# Side chains at a nanobody interface with a GUN4-like protein

The starting design is a 120-residue nanobody, modelled against a largely helical surface of a GUN4-like domain-containing protein. Every structure and every change in binding here comes from computation rather than measurement.

Target sequence: MIEDIKYSAFDEQAVKDILRKCWSLESSSSWTEENPASGQCNVTALVVQDNFGGEILKTLVNETWHFYNFIRGKRYDLTVDQFKVPPNYDDFPANREEAFTGINRTQYAYLSSRFDREYSQR

Starting nanobody: QVQLVESGGGLVQAGGSLRLSCAASGFTTSTYKVNWFRRAPGKEREFVAAIFPQEDITFYTDSVQGRFTISRDHAKNTVSLQMNSLRPEDTAVYYCAAKDIAIPGGGYYWGQGTRVTVSA

The predicted pose of the binder on its target:
Amino acid sequence: MIEDIKYSAFDEQAVKDILRKCWSLESSSSWTEENPASGQCNVTALVVQDNFGGEILKTLVNETWHFYNFIRGKRYDLTVDQFKVPPNYDDFPANREEAFTGINRTQYAYLSSRFDREYSQR
Amino acid sequence: QVQLVESGGGLVQAGGSLRLSCAASGFTTSTYKVNWFRRAPGKEREFVAAIFPQEDITFYTDSVQGRFTISRDHAKNTVSLQMNSLRPEDTAVYYCAAKDIAIPGGGYYWGQGTRVTVSA
């Protein structure tokens, strides 16, 4: 075995900056230039968990589940900017299967690969 | 226990083709995301292509789109990178890397790399 490369250090602002470059219509049909985080919560929670570990949490926003991350004891909603007013966070436990509801594997693969590309170039 | 070994690198003229192979032992590639990365002299490691488990969805960096094809062979437990229309800019050491996406926060396992040199 040669080497593990770890995305071990979670820098919220650096990750947000990378995600804004990665989000597109390919990762959510709701994407716009004015609201690039729109509809990205599922794919984002999954990709962030892939790279930084932790748990996925959920809360109800306008009768729809909103997903986000819990990493090393702290909540991170990396798509909060899609909302004019931050949601109330109920912090219900969720899992990967639930987060995949409402998205397809292509949307997830797109964001995962864009993130790999942008993060590896830092 | 987990091991990845790249092969298929070499010297080729511009416009030519090479097929790289990434052989896995200690695990099956079917549940792993497998990437190819490359490092050109004096540059940082660069993402090239990825293949995802289950449906084998693929992604490519822009500079190789349409020229490179990543594929998985379940019978041989290998992932391959077919590189066509090679350019001198593709000269690099190519690495395969595998991640079990069922393990949150896990890292990639890396091979030692295989050198590709594309001459004018």

Numbering runs sequentially along each chain, without an antibody scheme. Residues belong to the binder unless marked as the target's.

In CDR1, Lys33 and Asn35 meet target Asp116. In CDR2, Phe52, Ile57 and Phe59 lie along the target helix from Arg105 to Ser113. CDR3 reaches target Gln49 and Asp50, while framework Trp110 rests against the target's N-terminal segment. Each candidate is made from, and compared with, the reference: the best design so far.

## K33N

Problem: Is the target predicted to be bound less tightly after K33N?

Solution: Yes, far less tightly. Lys33 forms a hydrogen bond with target Ser112 and a salt bridge with target Asp116. Asparagine, shorter and neutral, probably cannot replace them, and this candidate cannot be placed reliably on the target.

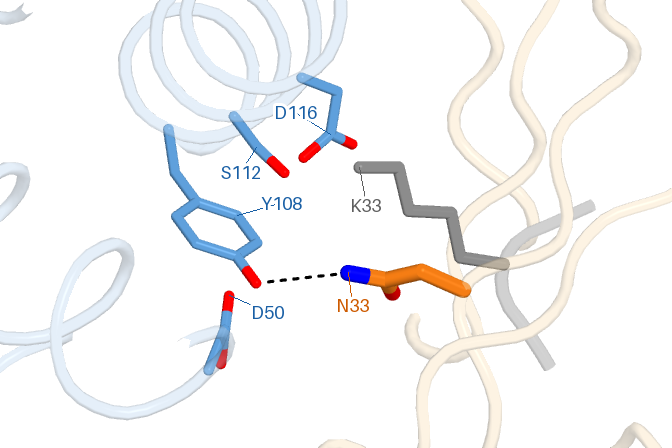
K33N beside target Ser112 and Asp116, with the old side chain gray, the new one orange and target residues blue. Each close-up shows one of several predicted models, with close polar atoms joined by dashes; the text counts only contacts that most of the models share.

## F59L

Problem: With F59L, would we expect a firmer hold on the target?

Solution: No, a much looser one. Phe59 lies against target Tyr110 and Ser113, whereas leucine leaves the binding arrangement uncertain. Its shape may fit this helical surface poorly.

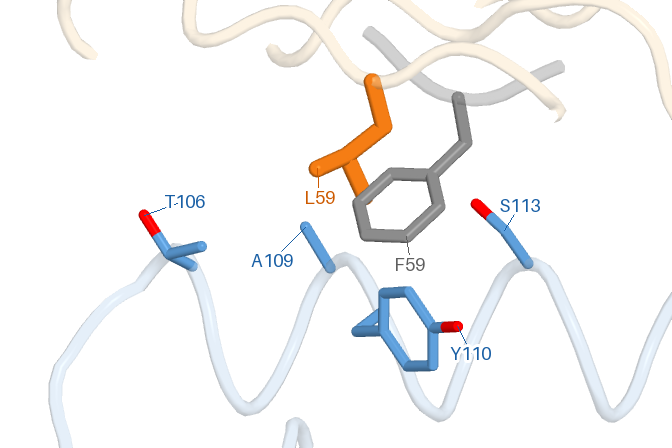
F59L beside target Ala109, Tyr110 and Ser113.

## I101L

Problem: Does I101L compromise predicted recognition of the target?

Solution: No, it improves, and this candidate becomes the reference. Both side chains at this CDR3 position only graze target Asp50, Arg96 and Tyr108, so the contacts do not explain the gain.

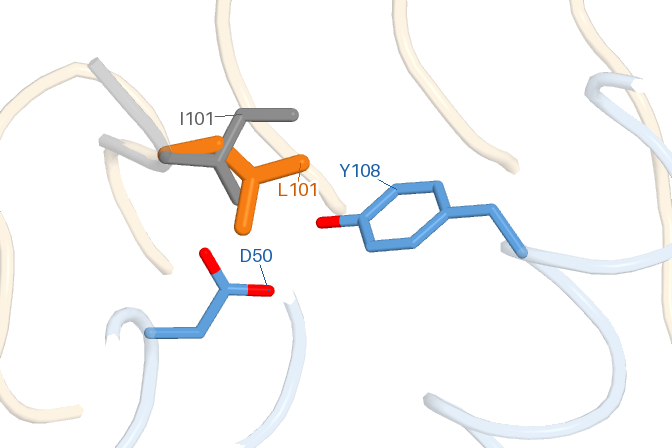
I101L beside target Asp50 and Tyr108.

## L101Y

Problem: True or false: L101Y weakens predicted binding.

Solution: True, and greatly. Leu101's light contacts give way to a complex that cannot be modelled with confidence. Perhaps the aromatic ring is too bulky here.

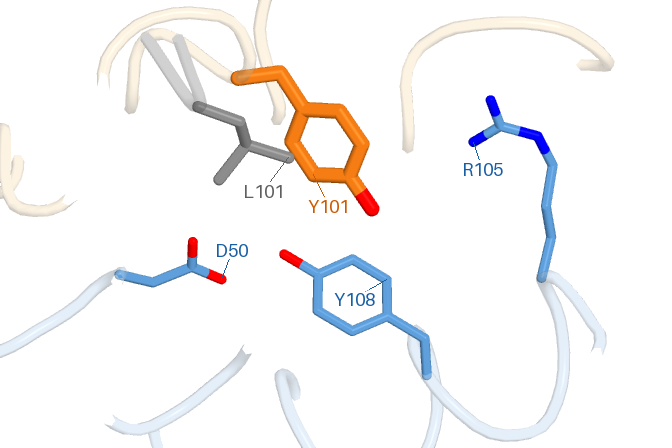
L101Y beside target Asp50, Arg105 and Tyr108.

## I57H

Problem: Will modelled binding be less tight after I57H?

Solution: Yes, less tight. Both isoleucine and histidine lean on target Arg105, so no lost partner accounts for this. An aliphatic group may suit arginine's hydrocarbon stem better than a polar ring does.

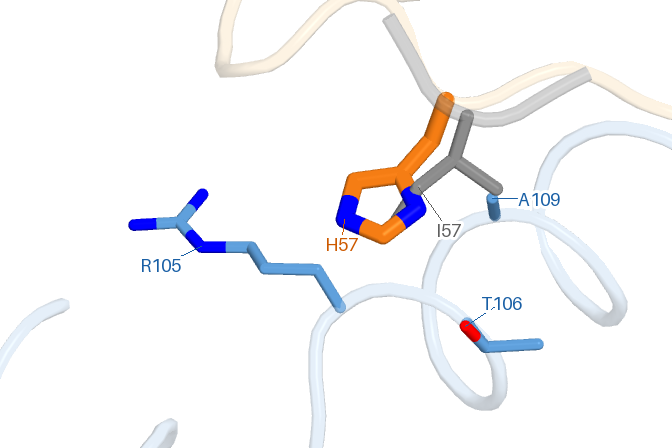
I57H beside target Arg105, Thr106 and Ala109.

## F52L

Problem: Would F52L give a firmer predicted grip?

Solution: No, a less firm one. Phe52 covers target Tyr108, Ala109 and Ser112. Leucine keeps the first two but loses the serine, suggesting that the ring's breadth matters.

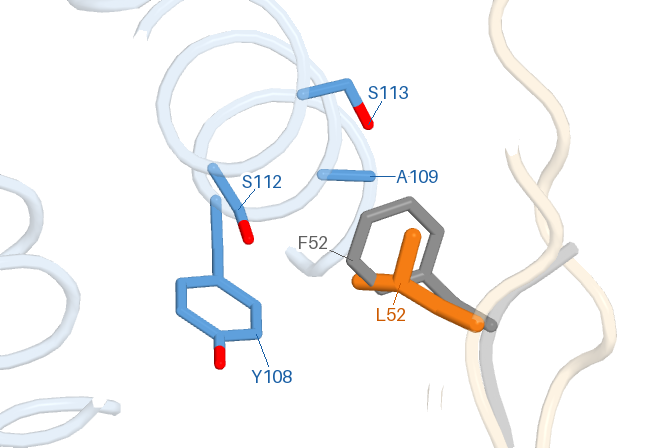
F52L beside target Tyr108, Ala109 and Ser112.

## I57S

Problem: Does I57S compromise recognition in the model?

Solution: Yes, it does. Ile57 rests against target Arg105, while serine makes no lasting contact with the target, probably because it is too short.

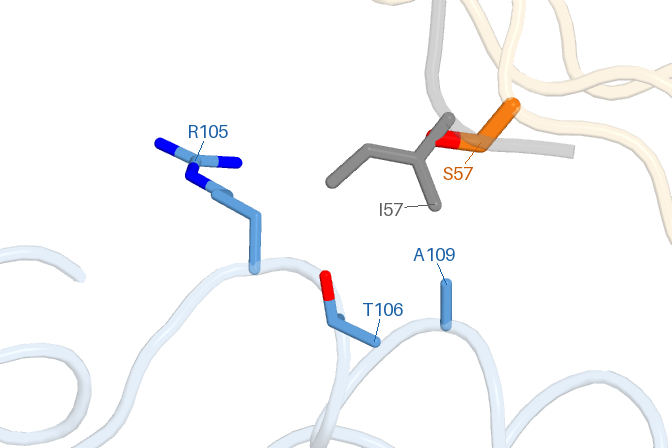
I57S beside target Arg105, Thr106 and Ala109.

## L101V

Problem: True or false: L101V makes a weaker predicted binder.

Solution: True, far weaker, so Leu101 stays. Valine still brushes target Asp50 and Arg96 but no longer reaches target Tyr108. Length may matter, although so faint a contact hardly explains so large a loss.

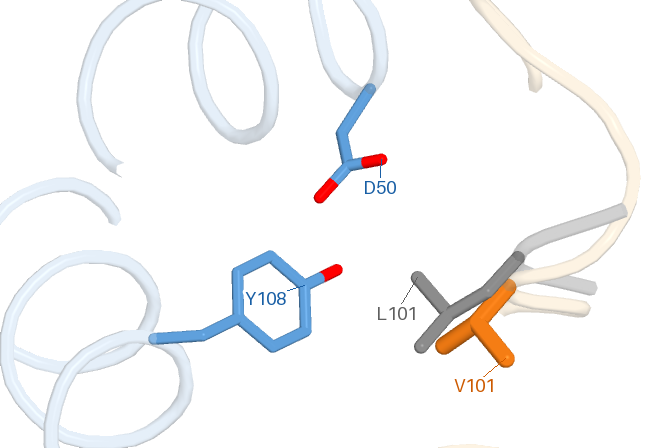
L101V beside target Asp50 and Tyr108.

## F59I

Problem: Should we expect the target to be bound less tightly after F59I?

Solution: No, more tightly in the prediction, and F59I joins I101L in the reference. Phe59 touches target Tyr110, Ser113 and Arg114; isoleucine trades the arginine for target Ala109. Elsewhere, Phe47 gains contact with target Ser113, and binder Tyr108 settles against target Asp116. Since its isomer leucine fares badly here, albeit before I101L, isoleucine's branching probably matters beyond simple hydrophobicity.

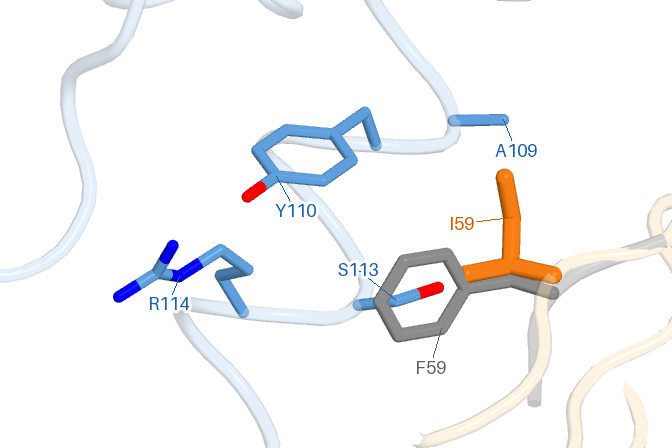
F59I beside target Ala109, Tyr110, Ser113 and Arg114.

## I57H alongside Ile59 and Leu101

Problem: Would I57H give this reference a firmer computed hold?

Solution: No, a far weaker one. Ile57 now contacts target Arg105 and Thr106, and with histidine no dependable placement emerges. The mutation costs more than before, suggesting that its effect depends on the surrounding residues.

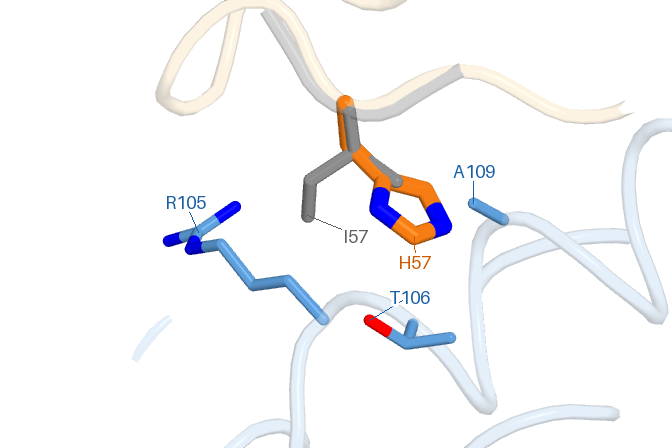
I57H, laid onto the earlier design's pose, beside target Arg105, Thr106 and Ala109.

## G106L

Problem: Does G106L compromise predicted recognition?

Solution: No, it is essentially unaffected, and the reference keeps glycine. Gly106 in CDR3 skims target Asp50. Leucine instead reaches target Ile5, while Leu101 sits more snugly against target Asp50. Added contacts need not make a better design.

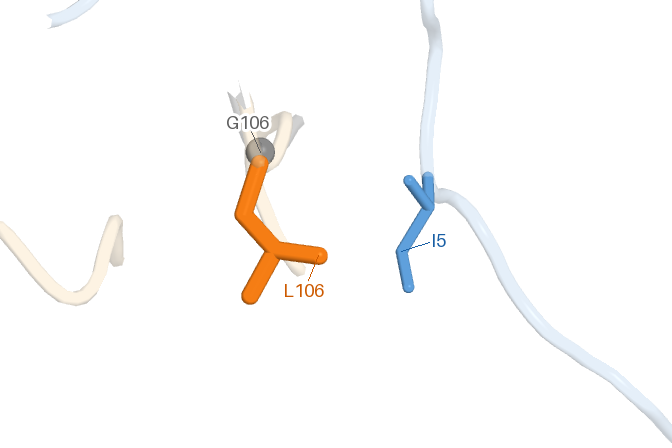
G106L beside target Ile5.

## Y108W

Problem: True or false: Y108W in the binder's CDR3 weakens modelled binding.

Solution: False, it strengthens, and the mutation enters the reference. Tyrosine touches target Asp116 and hydrogen-bonds to it. Tryptophan gives up that bond but keeps the contact, and it engages target Ile5 through both packing and a backbone-to-backbone hydrogen bond. Leu4 also gains contact with target Ile2, and Leu101 with target Asp50. The larger ring plausibly helps seat the target's N-terminal segment.

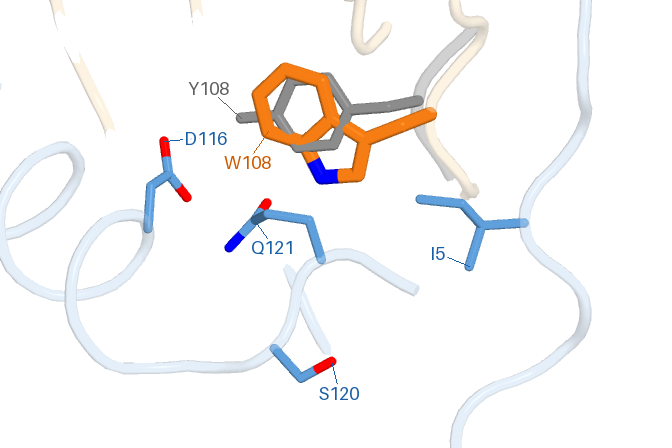
Y108W beside target Ile5, Asp116, Ser120 and Gln121.

## G105N

Problem: Will the target be held less tightly in the model after G105N?

Solution: Yes, less tightly. Asparagine preserves Gly105's backbone hydrogen bonds to target Gln49 and Asp50 and adds contact with target Phe52. However, Leu4 and Tyr109 both lose target Ile2. Accommodating a side chain here may shift CDR3 and its surroundings.

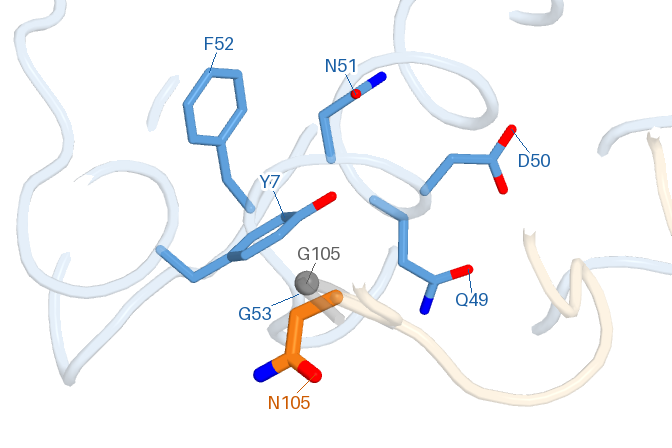
G105N beside target Gln49, Asp50 and Phe52.

## W108K

Problem: With W108K, would the binder be expected to hold on more firmly?

Solution: No, less firmly. Lysine forms a salt bridge with target Asp116, but tryptophan's packing and backbone bond with target Ile5 disappear, as does Leu101's close contact with target Asp50. The charge pair apparently cannot repay those losses.

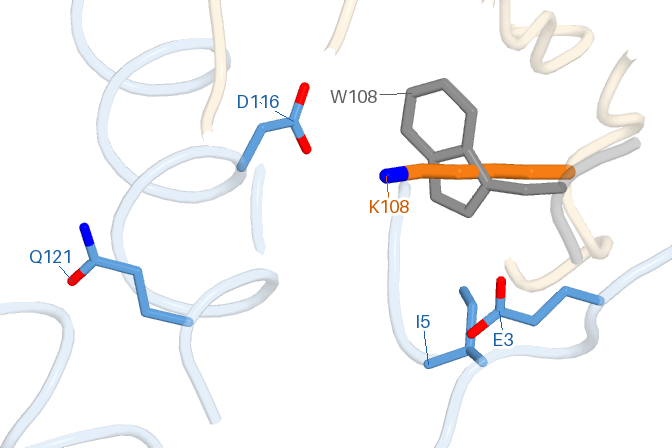
W108K beside target Glu3, Ile5 and Asp116.

## K33T

Problem: Does K33T compromise computed recognition?

Solution: Yes, severely. Without lysine's links to target Ser112 and Asp116, the model finds no convincing arrangement. Threonine, like asparagine, is polar but short and uncharged, which points to a need for reach, charge or both.

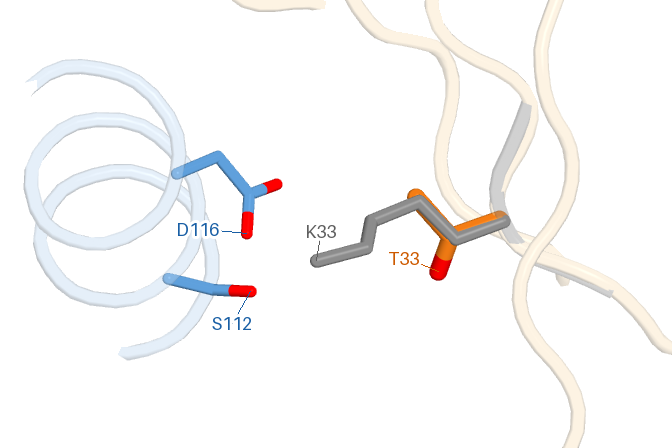
K33T, laid onto the earlier design's pose, beside target Ser112 and Asp116.

## I103V

Problem: True or false: I103V makes the nanobody a weaker binder.

Solution: False; predicted binding barely shifts, and the reference stands. Ile103 in CDR3 only grazes target Asp50, and valine has no persistent partner. Leu4 loses target Ile2 and Trp108 loses target Ile5, and the contacts do not explain why this costs so little.

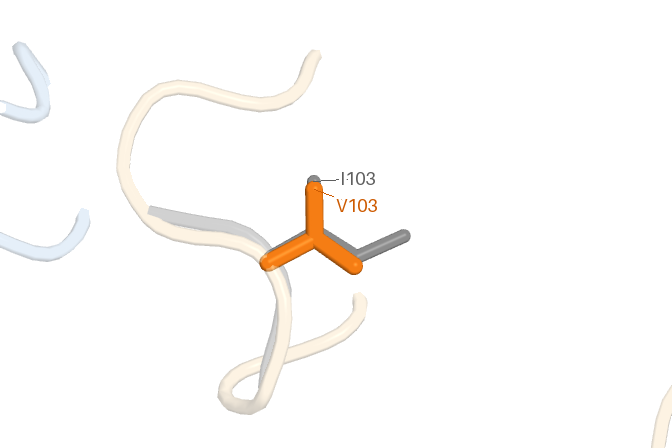
I103V, with no target residue close enough to be drawn.

## I59F

Problem: Is binding predicted to be less tight after I59F?

Solution: Yes, less tight, so Ile59 stays. Restoring phenylalanine exchanges target Ala109 for target Arg114, while Phe47 loses target Ser113 and Leu4 loses target Ile2. The preference for isoleucine thus holds with Trp108 present.

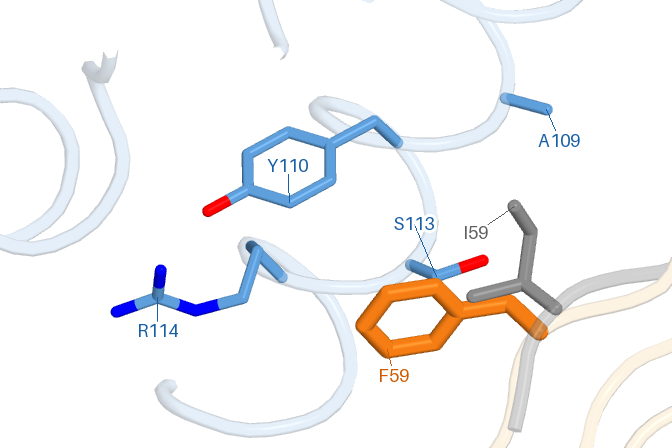
I59F beside target Ala109, Tyr110, Ser113 and Arg114.

## F59I+I101L+Y108W

The best design of the series carries F59I+I101L+Y108W. It is predicted to bind far better than the start, and its interface is modelled with confidence.

Final sequence: QVQLVESGGGLVQAGGSLRLSCAASGFTTSTYKVNWFRRAPGKEREFVAAIFPQEDITIYTDSVQGRFTISRDHAKNTVSLQMNSLRPEDTAVYYCAAKDLAIPGGGWYWGQGTRVTVSA

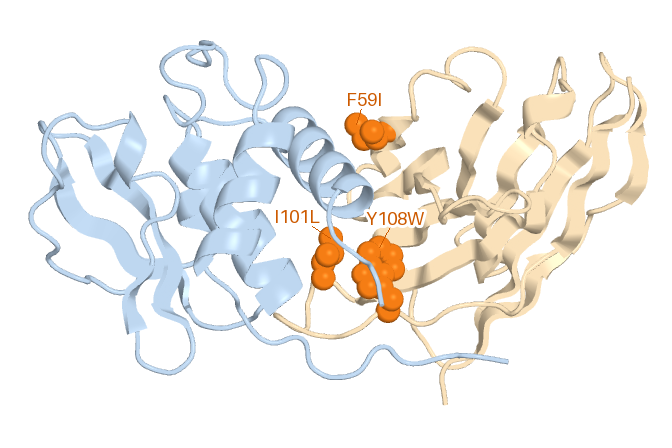
The whole final complex, with the target pale blue, the binder pale orange and the side chains changed by F59I+I101L+Y108W as orange spheres.

What does this target want from a binder? Along its helix, the predictions favor a long, positive Lys33 facing target Ser112 and Asp116. Beside it they favor nonpolar side chains of particular shapes: aromatic Phe52 over target Tyr108 and Ala109, Ile57 against target Arg105, and Ile59 against target Ala109, Tyr110 and Ser113.

In CDR3, they favor leucine at 101 near target Asp50, glycine at 105 where the backbones pair, and tryptophan at 108 spanning target Ile5 and Asp116. Positions 103 and 106 tolerate the mutations tried, without benefit.

The predictions argue against short neutral residues at 33, leucine at 52, polar residues at 57, leucine or phenylalanine at 59, and valine or tyrosine at 101. They also disfavor asparagine at 105 and lysine at 108, each of which gains a local interaction while giving up others.